Interviewer: The binder covers the strand from Val to Arg near the start of a Pseudomonas cupin, and reaches into a neighbouring pocket lined with histidines and hydrophobic side chains. It is a helical minibinder of 91 residues.

The target sequence is MEMEKEAFLQLLAAEGFGTVVEVEREAFGTLDSHAHNFEAMALILHGSLVIHKSDGDFTYNSGDIFHLECNQPHSEVFGEHGVRYLVGRK

The starting binder is QNNFLNLVQLFLILLKNFKKVLYKIKKKKKKKKKLKKKIKQIKKQMKLILKMMIQQDPQSTPEQKQQYQQQADAAKDPEEVQKLYNKVFGV

Folding the sequences together gives this model.
């Protein structure tokens, strides 16, 4: 995981993503549909996350990377162990 | 740049310490008053760090920053501070 995290941070820098933070969400939690005024790229560090978008539902597990476009509507469901992810924004 | 990353690291440390204090309160039958006082101090420190992170955030508009600062000031415990952190910086 540490080598994947370092490689991911290099990817974020190369692609112009900044303000990198780590976020932790509780088990079985949800977020209703929303959007952000930023583009995001994230690496799942632990647990799982389901993202519901207009083009389908996507499940991400530890080691997976997801991408959200600026102003892209989405909702979220956190797995039985919650989710922890590292995210850059631009 | 380095200052923002340092703020993130400090916030996460404070959050970890809060979880440790909660665990001690759950296990211990005595000295709850001292531990609750520690929780208030952790909340105060988390608020300060989060407010600094919000001010340095390039993705928030000045109007959003003002609203987030008010929400940070209204937070009653470390969990509410963490929820605001997740609202501002999470996806």
């Amino acid at each position: 995981m540490e080598m994947e995290k370092e490689a991911f941070l290099q990817l974020l820098a190369a692609e112009g993503f900044g303000t990198v933070v780590e976020v932790e969400r509780e088990a079985f939690g949800t977020l209703d549909s929303h959007a952000h005024n930023f583009e995001a790229m994230a690496l799942i560090l632990h647990g799982s996350l389901v993202i519901h978008k207009s083009d389908g539902d996507f499940t991400y597990n530890s080691g997976d990377i997801f991408h959200l476009e600026c102003n892209q509507p989405h909702s979220e469901v956190f797995g039985e162990h919650g989710v922890r992810y590292l995210v850059g924004r631009k | 740049q380095n200052n923002f990353l340092n703020l993130v690291q400090l916030f996460l440390i404070l959050l970890k310490n809060f979880k440790k204090v909660l665990y001690k309160i759950k296990k211990k039958k005595k000295k709850k008053k001292k531990l609750k006082k520690k929780i208030k101090q952790i909340k105060k420190q988390m608020k300060l760090i989060l407010k600094m992170m919000i001010q340095q955030d390039p993705q928030s508009t000045p109007e959003q920053k003002q609203q987030y600062q008010q929400q940070a000031d209204a937070a009653k415990d470390p969990e509410e501070v963490q929820k605001l952190y997740n609202k501002v910086f999470g996806v």

What is our evidence?

Designer: Every structure and every effect on binding is a computed prediction about the interface, and none is measured. Each variant is compared with the parent sequence, the best design up to that point.

Interviewer: Consider V8Y with V91L. The binder's Val8, in helix 1, rests on the target's Val21. Its last residue, Val91, sits against the target's Phe66, Leu68 and Tyr85, with backbone hydrogen bonds to the target's His34, His36, His74 and Tyr85. Does the pair raise, lower or preserve binding?

Designer: It is predicted to lower it, so the parent sequence stays. No reliable bound arrangement emerges. Both mutations add bulk and may crowd the interface, but either could be responsible.

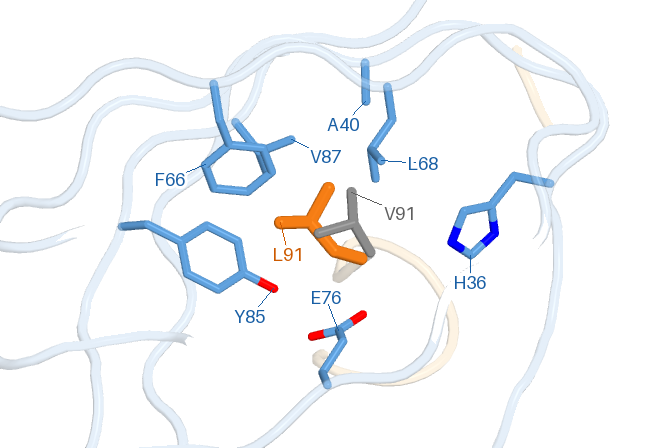
The V91L site with the target's His36, Phe66, Leu68 and Tyr85; in close-ups the old side chain is gray, the new one orange and the target's residues blue. In every panel, a dashed line is a polar contact in that particular model; a bond that most other predictions lack is treated as absent in the text.

Interviewer: The binder's Gln59 lies in a loop against the target's Phe38, Arg89 and Lys90. Is Q59I a neutral change?

Designer: No, it's predicted to be highly beneficial, and this becomes the parent sequence. Isoleucine touches the same residues, while the binder's Val91 loses its hydrogen bond to the target's His36. An aromatic ring and the carbon stems of arginine and lysine probably suit a hydrophobic side chain better than a polar amide.

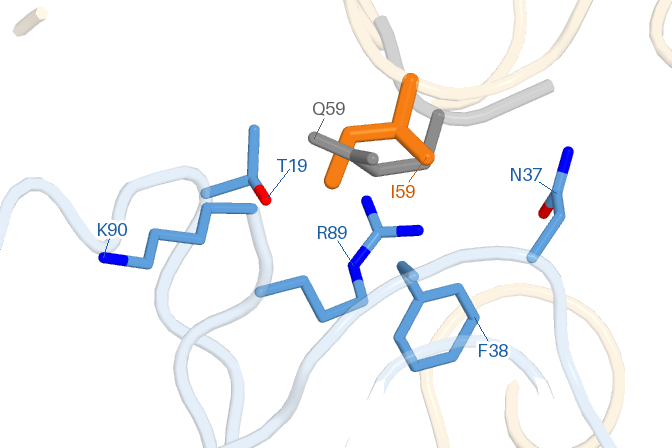
Q59I with the target's Phe38, Arg89 and Lys90.

Interviewer: In helix 1, the binder's Leu12 leans on the target's Glu22. What's L12R likely to do to binding?

Designer: Likely diminish it, so it is dropped. Arginine forms a salt bridge with Glu22, the binder's Val8 also reaches Glu22, and Val91 regains its bond to His36. But the arginine lies against the target's Arg84, and repulsion between the like charges may outweigh those gains.

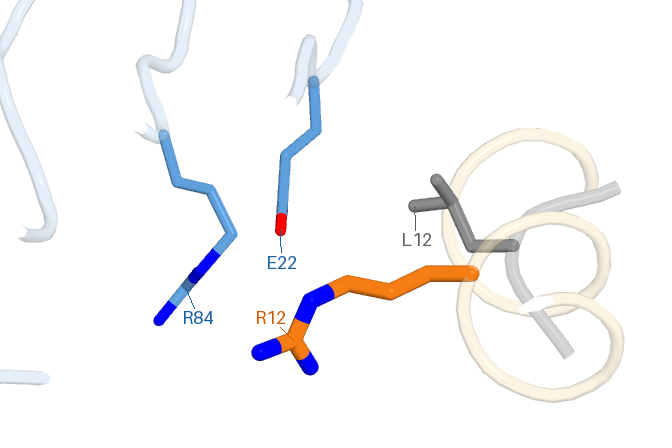
L12R with the target's Glu22 and Arg84.

Interviewer: The binder's Asn2, in the opening loop, and Leu5, in helix 1, have no lasting contact with the target. After N2P and L5D, how well does it bind?

Designer: Probably better than before, and both join Q59I in the parent sequence. Neither new residue holds a contact, so the interface doesn't explain the gain. Proline and aspartate often stabilize the start of a helix, which might help here, though I can't credit either separately.

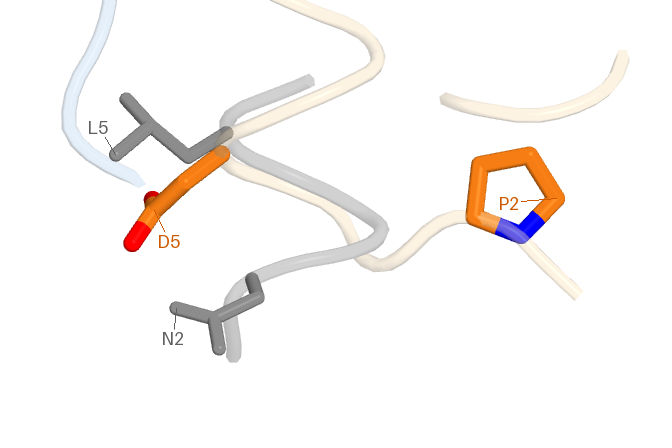
N2P and L5D, with no target residue close enough to draw.

Interviewer: The binder's Phe89, in helix 4, packs against the target's Val21 and Arg89. Does F89E do anything to binding at all?

Designer: Yes, it sharply weakens predicted binding and is discarded. The model finds no convincing placement for the binder. Glutamate could in principle pair with Arg89, but the site seems to need the broad nonpolar ring that also covers Val21.

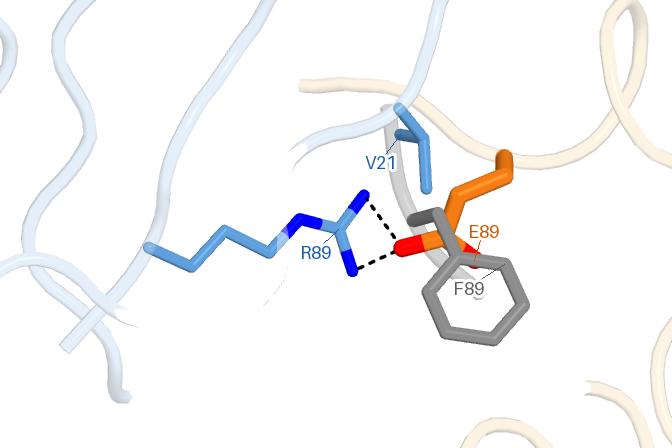
F89E with the target's Val21 and Arg89.

Interviewer: Consider D57S. The binder's Asp57, in a loop, forms a salt bridge with the target's Arg89. Does binding rise, fall or hold?

Designer: It falls steeply in the prediction, so Asp57 stays. The docking becomes uncertain. Serine is shorter and uncharged, which suggests that the charge pair helps hold this loop on the target.

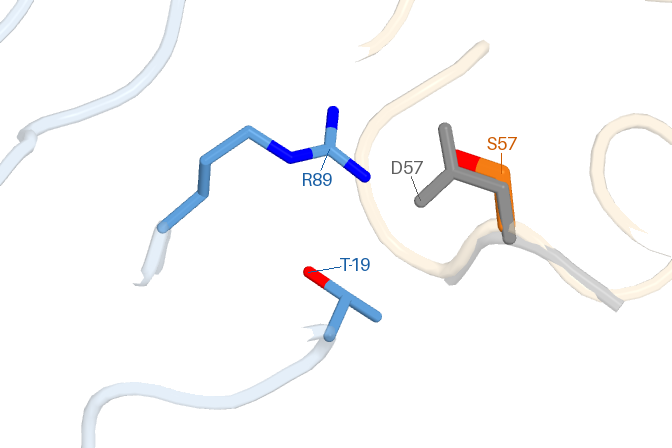
D57S, laid onto the earlier design's pose, with the target's Thr19 and Arg89.

Interviewer: The binder's Gln66, in helix 3, has no regular partner on the target. Is Q66K neutral?

Designer: Yes, essentially neutral in the model, and the parent sequence is unchanged. Lysine finds no partner either, so its charge presumably has little to act on.

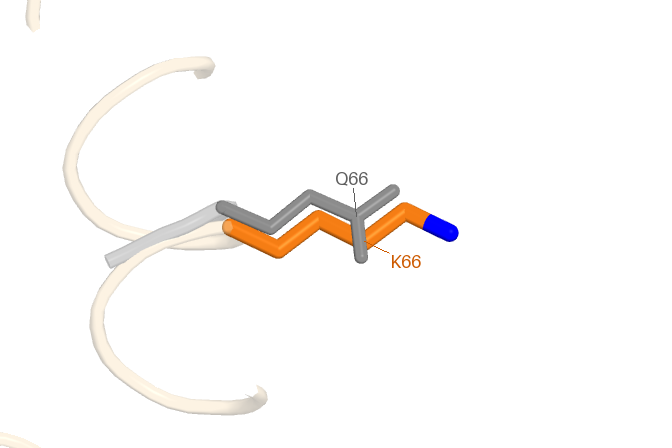
Q66K, with no target residue near enough to show.

Interviewer: Thr61, in a binder loop, only grazes the target's Asn37. What's T61S likely to do?

Designer: Likely nothing, and it isn't kept. Serine retains the hydroxyl, lacks the methyl group and makes no steady contact. That faint touch apparently contributes little.

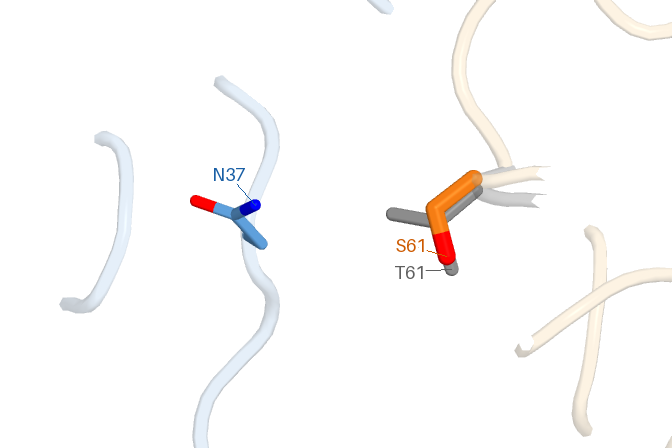
T61S with the target's Asn37.

Interviewer: The binder's Gly90, just before its last residue, brushes the target's Val23, Arg25, His36, Phe38 and Tyr85. After G90L, how well does it bind?

Designer: Probably far less well, so glycine remains. The complex no longer has a trustworthy geometry. Light contact on so many sides suggests a narrow passage with no room for leucine. The tail may also need glycine's backbone freedom to place Val91.

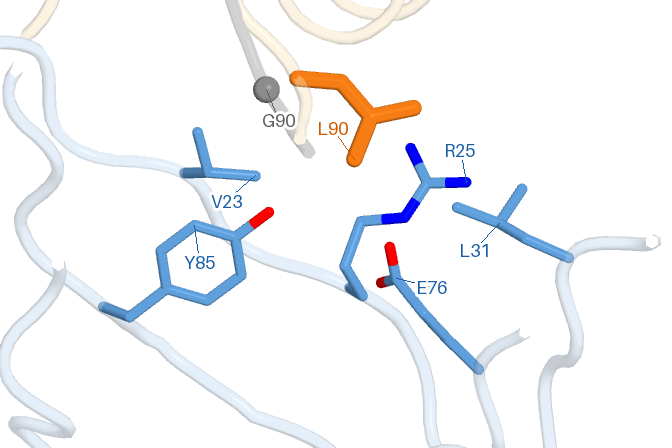
G90L with the target's Val23, Arg25, Leu31, Glu76 and Tyr85.

Interviewer: Next, L10I in helix 1 comes with Q66K. Neither the binder's Leu10 nor its Gln66 keeps in contact with the target. Does the pair do anything at all?

Designer: Not really, it's predicted to be neutral, and neither is adopted. The new side chains also stay off the target, and leucine to isoleucine is a mild exchange.

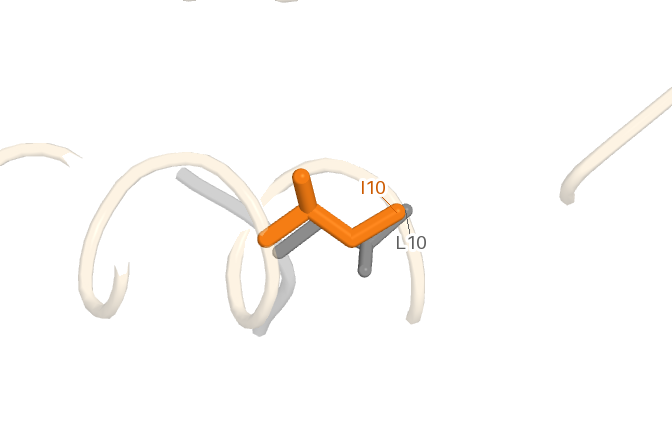
The L10I site, with no target residue within drawing range.

Interviewer: Consider I49V, in helix 2, where the binder's Ile49 makes no consistent target contact. Does it raise, lower or preserve binding?

Designer: It preserves it, by prediction, and the parent sequence stands. Valine doesn't engage the target either, and the helices seem to tolerate a side chain one carbon smaller.

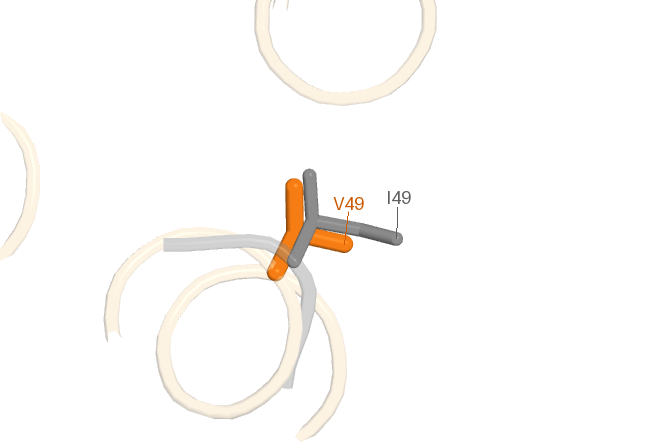
I49V, with no target residue close enough to appear.

Interviewer: The binder's Phe4, in helix 1, lies across the target's Thr19 and Val21. Is F4Y a neutral change?

Designer: No, it's predicted to be very detrimental, and it is rejected. Tyrosine keeps Thr19 but loses Val21, although the binder's Tyr85 gains contact with the target's Val23. The added hydroxyl may shift the ring off its hydrophobic seat.

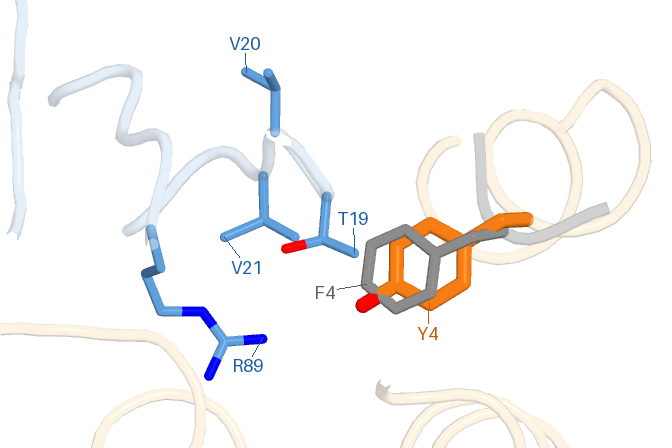
F4Y with the target's Thr19, Val20, Val21 and Arg89.

Interviewer: The binder's own Tyr85, in helix 4, sits on the target's Val21 and Glu22 and hydrogen bonds to the Glu22 backbone. What's Y85P likely to do?

Designer: Likely diminish binding greatly, so tyrosine stays. No dependable complex is predicted. Proline removes both ring and hydroxyl, and may distort the helix leading to Phe89 and the tail. Any of these could matter.

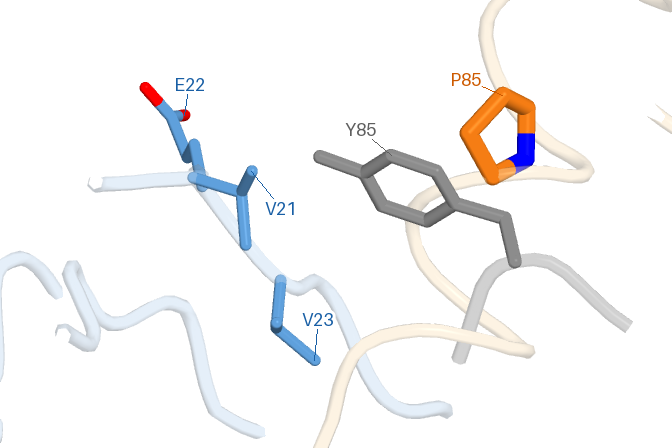
Y85P with the target's Val21, Glu22 and Val23.

Interviewer: Back to the binder's Phe4, on the target's Thr19 and Val21. After F4N, how well does it bind?

Designer: Probably much less well, and the mutation is left behind. Asparagine hydrogen bonds to the backbone of the target's Val20 but gives up the ring's packing, and the binder's Pro58 comes off Thr19. The polar contact seems a poor trade for that nonpolar surface.

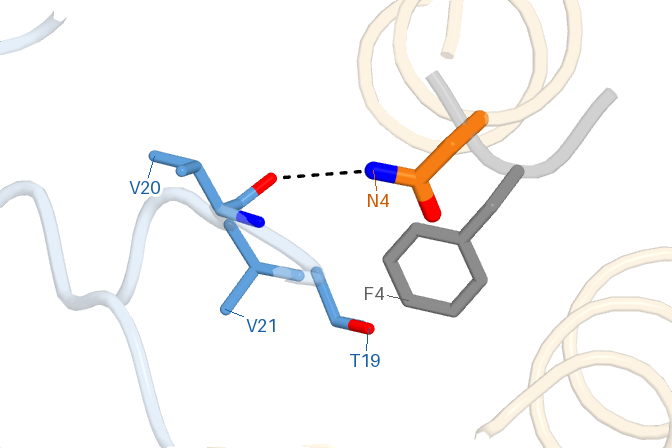
F4N with the target's Thr19, Val20 and Val21.

Interviewer: Now V8L with Q70A. The binder's Val8 touches the target's Val21, while Gln70, in helix 3, has no stable target contact. Do they do anything to binding?

Designer: Yes, they weaken it in the model, and neither is retained. Leucine still meets Val21 and alanine makes no steady contact, but Pro58 again loses Thr19. The longer leucine may nudge the binder out of position, though Q70A could contribute.

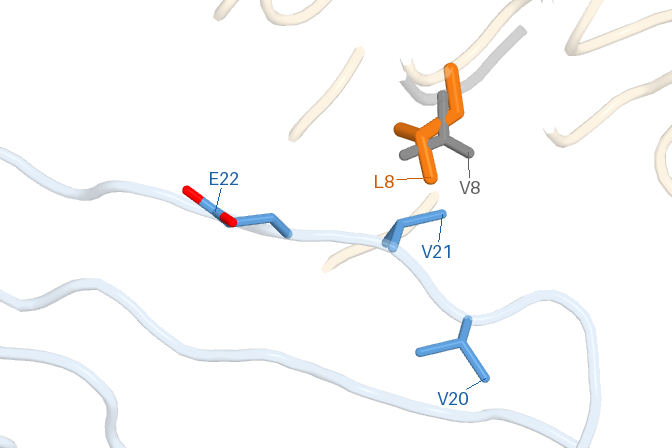
The V8L site with the target's Val20, Val21 and Glu22.

Interviewer: Consider F4I, again replacing the ring that covers the target's Thr19 and Val21. Is binding raised, lowered or preserved?

Designer: Predicted binding is lowered a great deal, so Phe4 remains. Isoleucine touches Thr19 but not Val21, and the binder's Pro58 loses Thr19. Hydrophobicity alone seems insufficient. Tyrosine, asparagine and isoleucine all lose Val21, which points to phenylalanine's particular shape and reach.

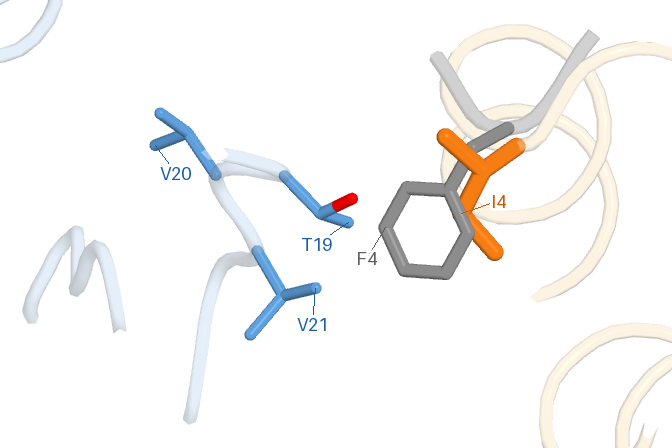
F4I with the target's Thr19, Val20 and Val21.

Interviewer: The binder's Val8 rests on the target's Val21, and its Gln55, in helix 2, has no persistent target contact. Is V8L with Q55N neutral?

Designer: No, it's expected to be severely detrimental, and both are dropped. Leucine keeps Val21 and asparagine stays off the target, but the binder's Leu12 loses Glu22 and its Pro58 loses Thr19. Every variant that enlarges position 8 fares worse, hinting at limited room, though each carries a second mutation.

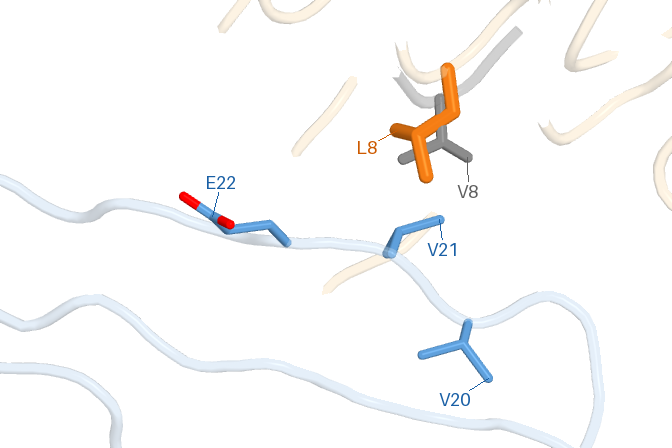
The V8L site in this variant, with the target's Val20, Val21 and Glu22.

Interviewer: The binder's Gln69, in helix 3, and Lys87, in helix 4, both lack steady target contacts. What are Q69N and K87H likely to do?

Designer: Likely nothing, and the parent sequence holds. Neither replacement engages the target, which probably explains the indifference.

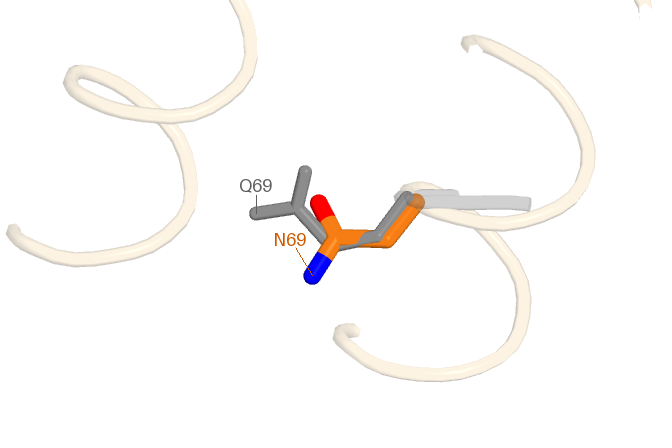
The Q69N site, with no target residue near enough to draw.

Interviewer: Which design comes out best overall?

Designer: The one carrying N2P, L5D and Q59I. Its interface is modelled with confidence, and it is predicted to bind far better than the start.

Its sequence is QPNFDNLVQLFLILLKNFKKVLYKIKKKKKKKKKLKKKIKQIKKQMKLILKMMIQQDPISTPEQKQQYQQQADAAKDPEEVQKLYNKVFGV

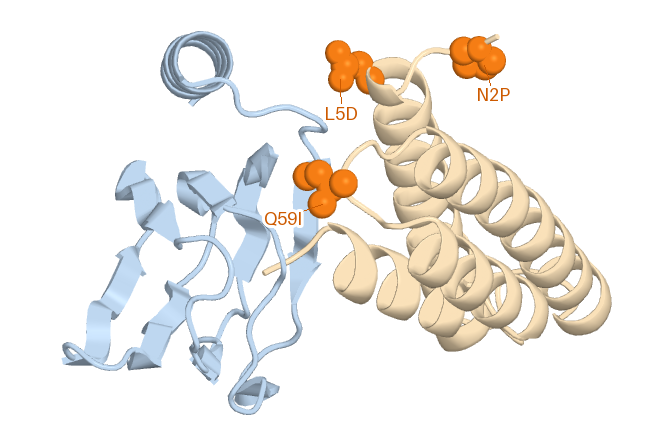
The whole final complex, with the target pale blue, the binder pale orange and the side chains that differ from the start as orange spheres.

Interviewer: So what does this target want from a binder?

Designer: The predictions favor nonpolar cover for the target's Val21, supplied by the binder's Phe4, Val8, Tyr85 and Phe89, with phenylalanine in particular at position 4. Around the target's Arg89, they favor the acidic Asp57 for a salt bridge and the hydrophobic Ile59, which also meets the target's Phe38 and Lys90. At the tail, they favor tiny Gly90 leading Val91 into the pocket, where its backbone bonds to the target's His34, His74 and Tyr85.

Along the strand, the modelled binder also uses its Tyr85 and Asn86 to bond to the backbone of the target's Glu22 and Glu24, and Lys19 to pair with Glu24, though Lys19 and Asn86 are never varied. Away from the interface, proline at 2 and aspartate at 5 are favored together.

The predictions argue against replacing the aromatic residues on Val21, removing the charge at 57, putting a positive charge at 12 beside the target's Arg84, or adding bulk at 90. More tentatively, they also disfavor larger side chains at 8 and 91.